Target, polyketide cyclase from Kocuria: MAEDPEKQWQHSDSIDIVVEPEVLYDMVTNPKRIGEWSPICRGGEWKNSGTGKVGDVFTGRNVVGDVEWTTISEVLVADHPREFAWLVAPDLGGVARWSYIIEPTDNGSRLTETWHVLPTGREWLRKNRGEDAPDKRREAARRGIPETLAAIKRVAENEAANGC

Starting nanobody (VHH), numbered sequentially along the chain: EVQLVESGGGLVQPGGSLRLSCTTSTSSIHFDAMGWYRQAPGKQRELVASITSEGRTKYADSMKGRFTISRDNARNTVFLEMNNLTTEDTAVYYCNAEQVLGILVDAYYWGQGTQVTVSS

Folding the sequences together gives this model.
């Protein structure tokens, strides 16, 4: 079968976490805590007194070696405790969509992290980074999403073990 | 600190061959692409070849299949085999590595360069 052309622009992965969906949602949607599991982001903040509702904007401060940059994200879905989705670079028209999808399991939750490059982002990357940019971005997501999910699991389960 | 060190350059006669190697100071960083650029006197630096961590290659049109890029992911090492060299291939050859950091953000790393001289 011919490969779906949309696959180069997306990736997702899942992990089972022994924590209830409501607790997991509240943890992973708090920008101040992103640095606890992100290999890149040191932390973030809601802008303009945001509380995690659709349309709220949050920032993330990212550092790798000597490279620092800020991401700006807008909440697209806030369906507590089942789904939280956000749009990266809303000022450019939105370049990527990320989500956490949380499904209950017998022992806790299944957390799915999704990543999808939007049409505006696809055009920008091809113009500014060349034709191999989709492959490089997808491979970065294929490596990074499982790493992030594993870190989230470790943090969440450690807190549950140490809580009341 | 990431350091890239090229080797394998030198003087060669027209029609000859050379194999360039580039080693990196670290095996702990994942480079999403590695490659070779060159700069002849009075000219701009130009891409010669690049290769992604999955093995997808890209060559400048002017290389016409004379050059072959390969990499060893485990050692973060990249190679360039250059065949049927001509005087137009005389340049400093630079190793390059790329790291994707975010959807719109990349880091680029460069070596100091190795001289290739094609002369009778």
């Amino acid at each position: 079968m011919a490969e779906d052309p949309e696959k180069q622009w997306q990736h997702s992965d899942s992990i089972d976490i022994v924590v209830e969906p409501e607790v997991l949602y509240d943890m992973v949607t708090n920008p101040k805590r992103i640095g606890e599991w992100s290999p890149i982001c040191r932390g973030g903040e809601w802008k303009n007194s945001g509380t995690g509702k659709v349309g709220d904007v949050f920032t993330g401060r990212n550092v790798v070696g000597d490279v620092e940059w800020t991401t700006i994200s807008e909440v697209l879905v806030a369906d507590h405790p089942r789904e939280f989705a956000w749009l990266v670079a809303p000022d450019l028209g939105g370049v990527a969509r990320w989500s956490y999808i949380i499904e209950p399991t017998d022992n806790g939750s299944r957390l799915t992290e999704t990543w999808h490059v939007l049409p505006t982002g696809r055009e920008w990357l091809r113009k500014n980074r060349g034709e191999d940019a989709p492959d490089k971005r997808r491979e970065a997501a294929r490596r990074g999403i499982p790493e992030t999910l594993a870190a989230i699991k470790r943090v969440a389960e450690n807190e549950a073990a140490n809580g009341c | 600190e990431v350091q890239l060190v090229e080797s394998g350059g030198g003087l060669v006669q027209p029609g000859g061959s050379l194999r360039l190697s580039c080693t990196t100071s670290t095996s702990s960083i994942h480079f999403d692409a590695m490659g070779w650029y060159r700069q002849a006197p009075g000219k701009q630096r130009e891409l010669v070849a690049s290769i992604t961590s999955e093995g997808r290659t890209k060559y400048a049109d002017s290389m016409k299949g004379r050059f072959t890029i390969s990499r060893d992911n485990a050692r973060n090492t990249v190679f360039l085999e250059m065949n049927n060299l001509t005087t137009e291939d005389t340049a400093v050859y630079y190793c390059n590595a790329e790291q994707v950091l975010g959807i719109l953000v990349d880091a680029y790393y460069w070596g100091q360069g190795t001289q290739v001289t094609v002369s009778s």

All structures and binding effects here are computed predictions that experiments would have to confirm.

## Step 1: V100->I/D106->E

In the binder's CDR3, V100 lay against target helix residues K136, R137 and A140, and D106 formed salt bridges with target R129 and R137. Computed binding went up, and both substitutions were kept. The new residues retained those partners, with E106 also resting against R129. Binder T52 gained a hydrogen bond to target E139, and binder E54 a salt bridge to target R142. The larger side chains may have fitted more closely, though this step did not separate their effects.

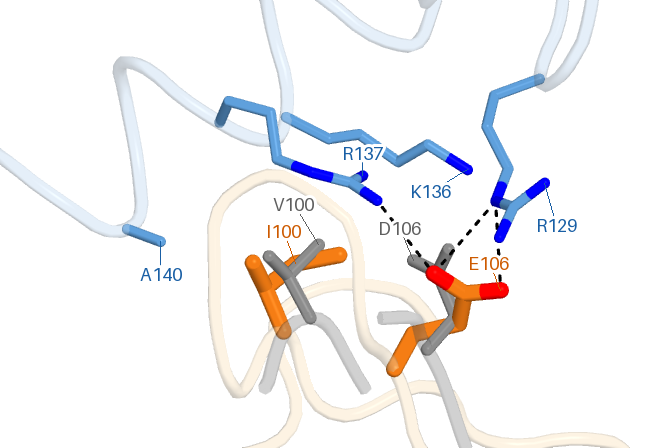
V100->I/D106->E beside target R129, K136, R137 and A140, with old side chains gray, new ones orange and target residues blue. In every panel, a dashed line is a polar contact in that particular model; the text goes by what most predictions agree on, which may be fewer bonds.

## Step 2: A107->R

A107 in CDR3 only grazed target V67. Arginine was predicted to strengthen binding and was carried forward. It lay against V67 and formed a salt bridge with target loop residue D66, while binder S53 gained a hydrogen bond to target E139. Reaching an acid beyond alanine's range probably explained the gain.

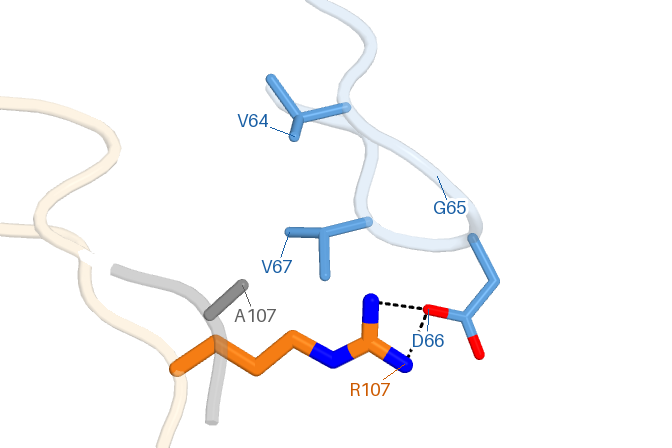
A107->R with target D66 and V67.

## Step 3: D32->F/E98->Y

D32 in CDR1 had marginal contact with target E139 and A140, and E98 in CDR3 formed a salt bridge with target K136. The modelled interaction got much weaker, and the pair was dropped. The binder could not be placed reliably, so the new contacts were unknown. Trading acids for bulky rings may have cost charge pairing and crowded the helix.

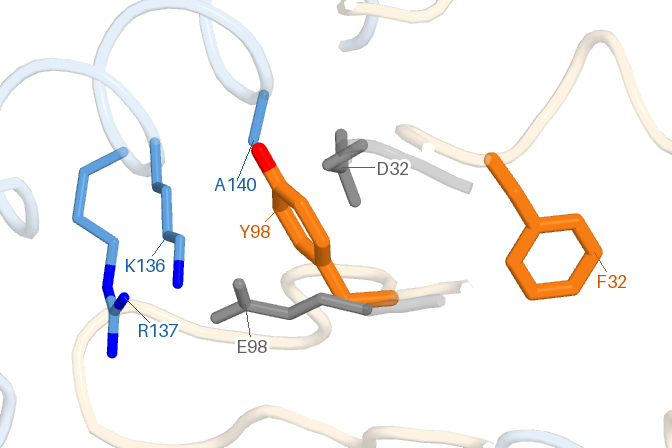
D32->F/E98->Y with target K136, R137 and A140.

## Step 4: I100->V

Binder I100, which sat on target K136, R137 and A140, was returned to valine. This was expected to hurt, so isoleucine stayed. Valine touched the same residues, but binder T52 and S53 lost their hydrogen bonds to target E139. Isoleucine's extra carbon may have helped seat CDR2 along the same helix.

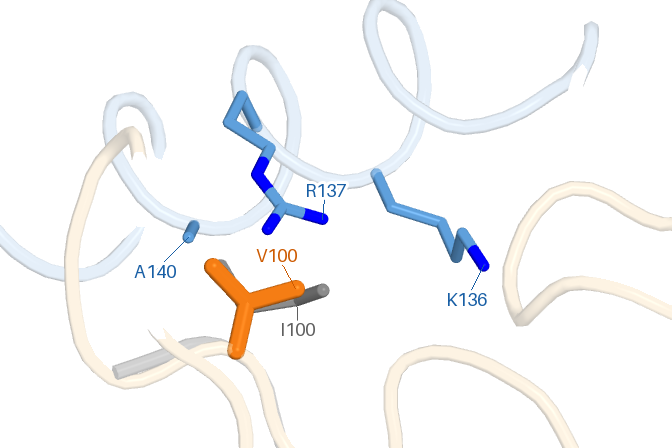
I100->V with target K136, R137 and A140.

## Step 5: G102->D

G102 in CDR3 lightly brushed target W69 and R137. With aspartate the modelled interaction got stronger, and this became the best design so far. D102 rested on W69, a strand residue, and hydrogen-bonded to it, plausibly through the indole NH. Binder T52 and I103 gained contact with target K136 and A96 respectively, although binder S53 lost its bond to target E139. Giving the tryptophan a polar partner likely outweighed that loss.

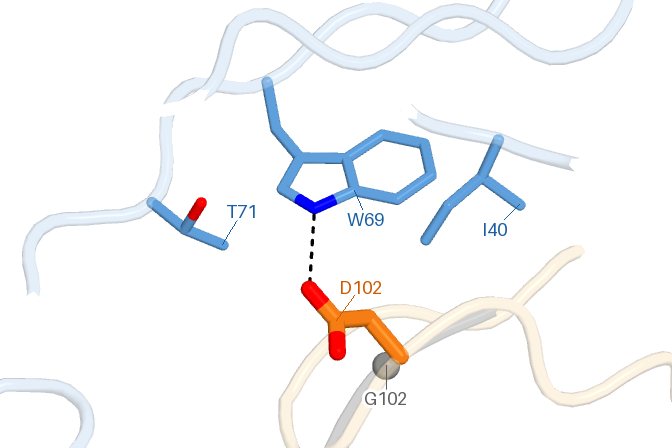
G102->D with target I40, W69 and T71.

## Step 6: E54->N/I103->Q

E54 in CDR2 paired with target R142 and made a backbone hydrogen bond to the like-charged target E139. I103 in CDR3 nestled among target V95, A96, V117 and R137. Computed binding went down, and neither substitution was kept. N54 hydrogen-bonded to E139 but lacked the salt bridge. Q103 left V95 and V117 for target W98 and W115, hydrogen-bonding to the latter. Losing either the charge pair or the hydrophobic fit could have been responsible.

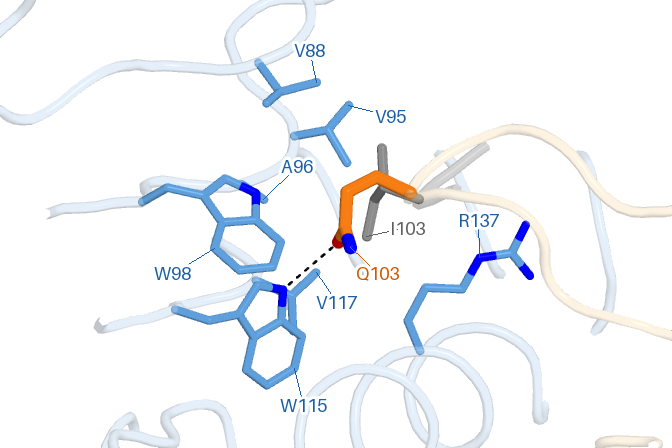
I103->Q with target V95, A96, W98, W115 and V117.

## Step 7: E54->D/R56->S

In CDR2, E54 contacted target E139 and R142, and R56 leaned on target D135. The pair was predicted to weaken binding greatly and was discarded. D54 kept its partners and added a salt bridge to target R138, but S56 scarcely reached D135, and binder K58 lost its salt bridge to target D132. The shorter side chains may have loosened the hold on this acidic stretch.

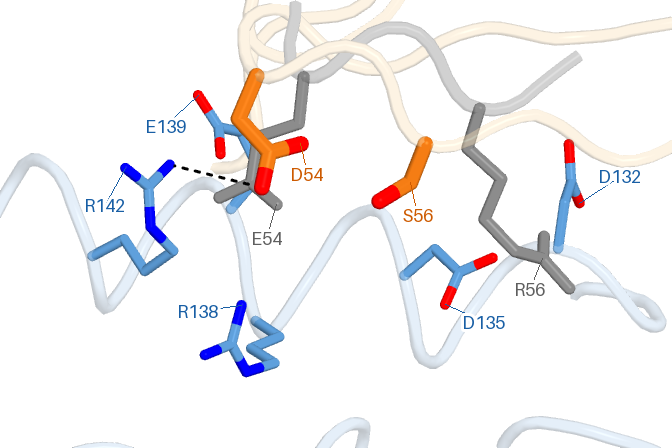
E54->D/R56->S with target D132, D135, R138, E139 and R142.

## Step 8: D102->Y/L104->F

Binder D102 hydrogen-bonded to target W69, while binder L104 lay against target V95, W124 and L125. Computed binding fell sharply, leaving the best design so far unchanged. Y102 touched target W69, T71 and V88 without the hydrogen bond, and F104 added target G121. In CDR2, T52 lost contact with target E139, and E54 its salt bridge to target R142. The rings may have gained local contact by displacing the binder elsewhere.

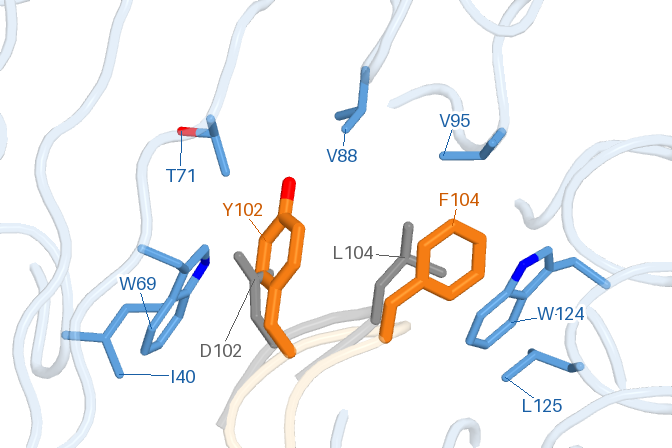
D102->Y/L104->F with target W69, T71, V88, V95, W124 and L125.

## Step 9: R56->Y

Binder R56 rested against target D135. Tyrosine there was expected to hurt considerably and was not adopted. It left D135 and only skimmed target E139, while binder I103 no longer sat against target A96 and R137. A flexible, positive side chain probably suited this acidic surface better than a rigid ring.

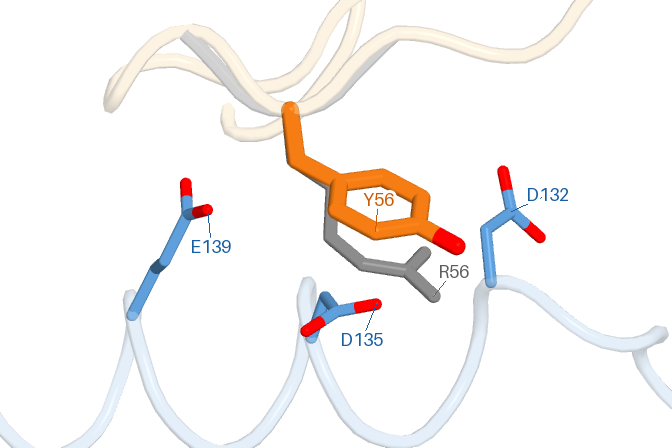
R56->Y with target D132, D135 and E139.

## Step 10: H30->R/E54->G

H30 in CDR1 hydrogen-bonded to target R143, and binder E54 engaged target E139 and R142. The modelled interaction became far weaker, so both substitutions were dropped. R30 still touched R143, but with a like charge and no hydrogen bond. G54 could form no salt bridge, and binder K58 lost its own to target D132. Either substitution could have accounted for the decline.

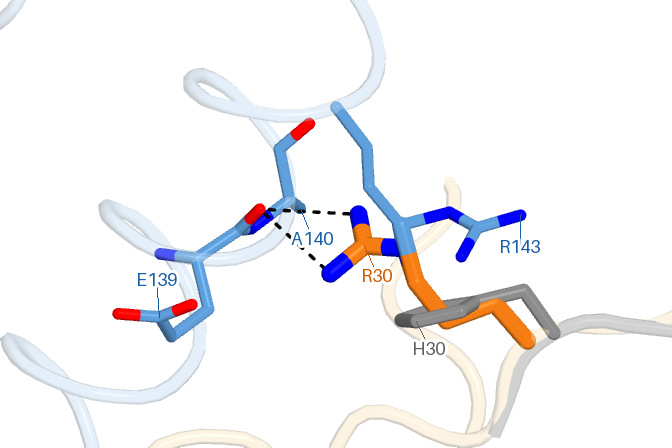
H30->R with target E139, A140 and R143.

## Step 11: D102->I

Binder D102 lay on target W69 and hydrogen-bonded to it. Isoleucine was predicted to weaken binding, and aspartate was retained. I102 still touched W69 but could not make the bond, and binder I103 fitted less closely against target A96 and R137. This suggested that the polar interaction mattered beyond simply covering the tryptophan.

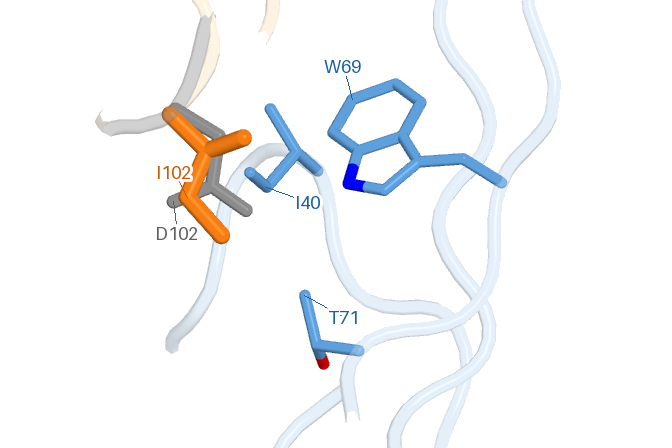
D102->I with target I40, W69 and T71.

## Step 12: L104->F

Binder L104 occupied the hydrophobic patch of target V95, W124 and L125. With phenylalanine as the only substitution, computed binding went down steeply, so leucine stayed. F104 kept those contacts and added target G121, but binder D32 lost a salt bridge to target R143, and binder T52 its hydrogen bond to target E139. The ring was probably too bulky to fit without disturbing other loops, which may also have explained much of step 8.

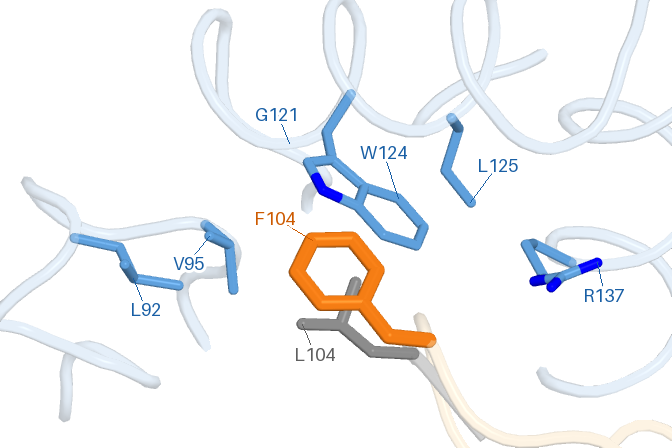
L104->F with target V95, G121, W124 and L125.

## Step 13: I100->P

Binder I100 covered target K136, R137 and A140. Proline made the modelled interaction much weaker and was rejected. P100 no longer reached R137, binder D32 traded its salt bridge with target R143 for contact with K136, and binder T52 lost its bond to target E139. Proline's short reach and constrained backbone likely spoiled the fit along the helix.

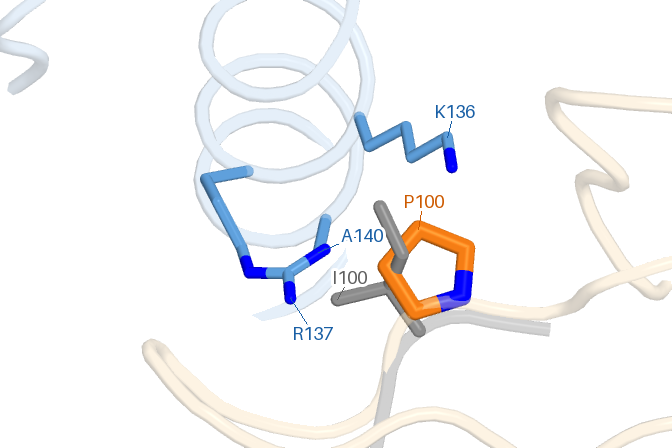
I100->P with target K136, R137 and A140.

## Step 14: E54->K/R56->K

Binder E54 paired with target R142 beside target E139, and binder R56 touched target D135. The lysines were expected to hurt badly, and neither was kept. K56 formed a salt bridge with D135, but K54 put a positive charge near R142, and binder T52 came away from E139. The charge reversal was a plausible cause, though it was not tested alone.

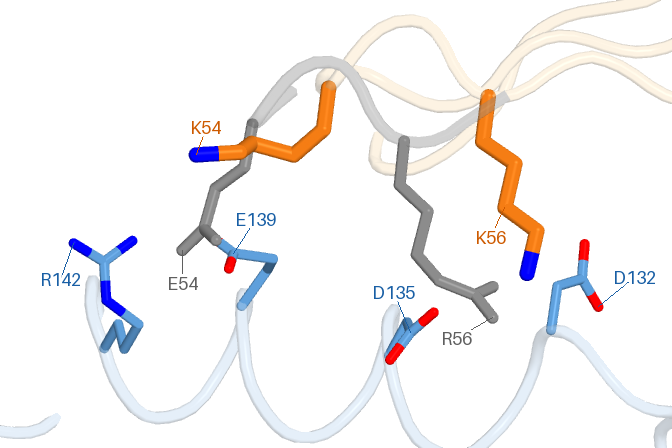
E54->K/R56->K with target D135, E139 and R142.

## Step 15: I103->T/R107->P

Binder I103 sat among target V95, A96, V117 and R137, while binder R107 engaged target D66 and V67. Computed binding dropped far below that of the best design so far, and the pair was set aside. The binder shifted on the target: T103 touched target W69 instead, P107 lay on V67 and W69 without the salt bridge, and binder H30 and D32 lost their bonds to target R143. Removing a hydrophobic anchor and a charge pair together probably let it slide.

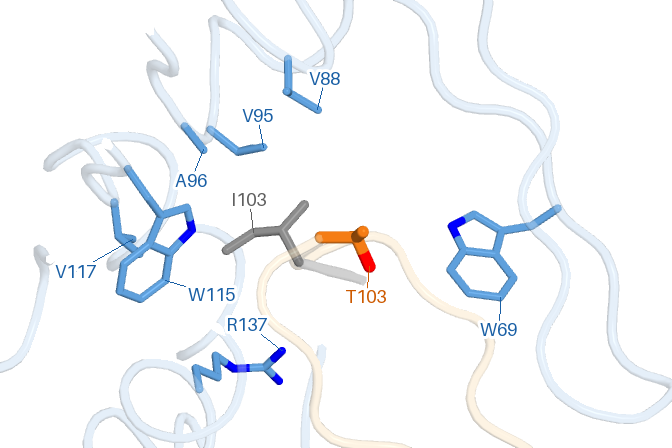
I103->T with target W69, V95, A96, V117 and R137.

## Step 16: R107->A

Binder R107, which paired with target D66 and lay against target V67, was returned to alanine. The modelled interaction got weaker, so arginine remained. A107 lost the salt bridge and hardly reached V67. No contacts changed elsewhere, supporting a direct contribution from arginine.

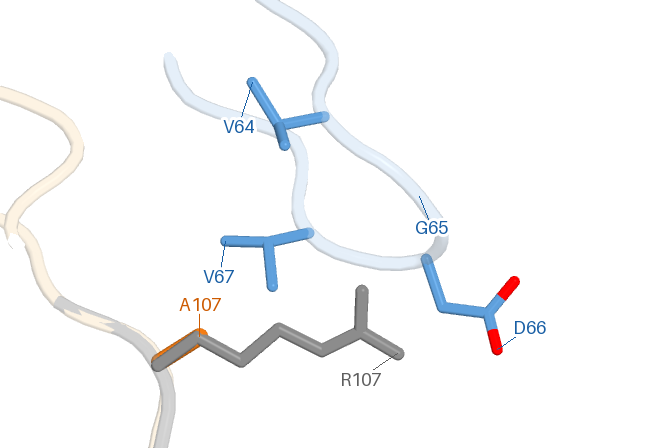
R107->A with target D66 and V67.

## Final design

The best design overall came from step 5 and carried V100->I/G102->D/D106->E/A107->R. It was predicted to bind much more strongly than the start, with a confidently modelled interface.

Final sequence: EVQLVESGGGLVQPGGSLRLSCTTSTSSIHFDAMGWYRQAPGKQRELVASITSEGRTKYADSMKGRFTISRDNARNTVFLEMNNLTTEDTAVYYCNAEQILDILVERYYWGQGTQVTVSS

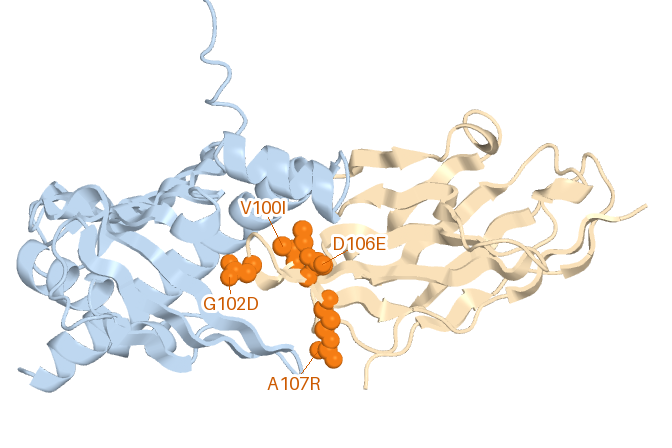
The whole final complex, with the target pale blue, the binder pale orange and side chains that differ from the start as orange spheres.

## What the predictions favored

In the binder's CDR3, the predictions favored aliphatic side chains of matching size: I100 on target K136, R137 and A140, I103 on target V95, A96 and V117, and L104 on target V95, W124 and L125. Binder L101 and V105 touched target W69 but were never varied. Around this core, they favored a hydrogen-bond acceptor, D102, for target W69 and a long positive side chain, R107, for target D66.

Along the target's charged helical surface, the favored design offered complementary partners: binder E106 for target R129 and R137, E98 for K136, E54 for R142, H30 and D32 for R143, R56 for D135, and K58 for D132. Binder T52 hydrogen-bonded to target E139, a contact lost in many variants with weaker predicted binding. Only binder positions 56, 100, 102, 104 and 107 were tested singly, so the other preferences were less certain.

The predictions argued against phenylalanine at 104, tyrosine at 56, valine or proline at 100, isoleucine at 102, and removing or reversing paired charges. They favored substitutions that added a well-matched contact while leaving the other loops seated.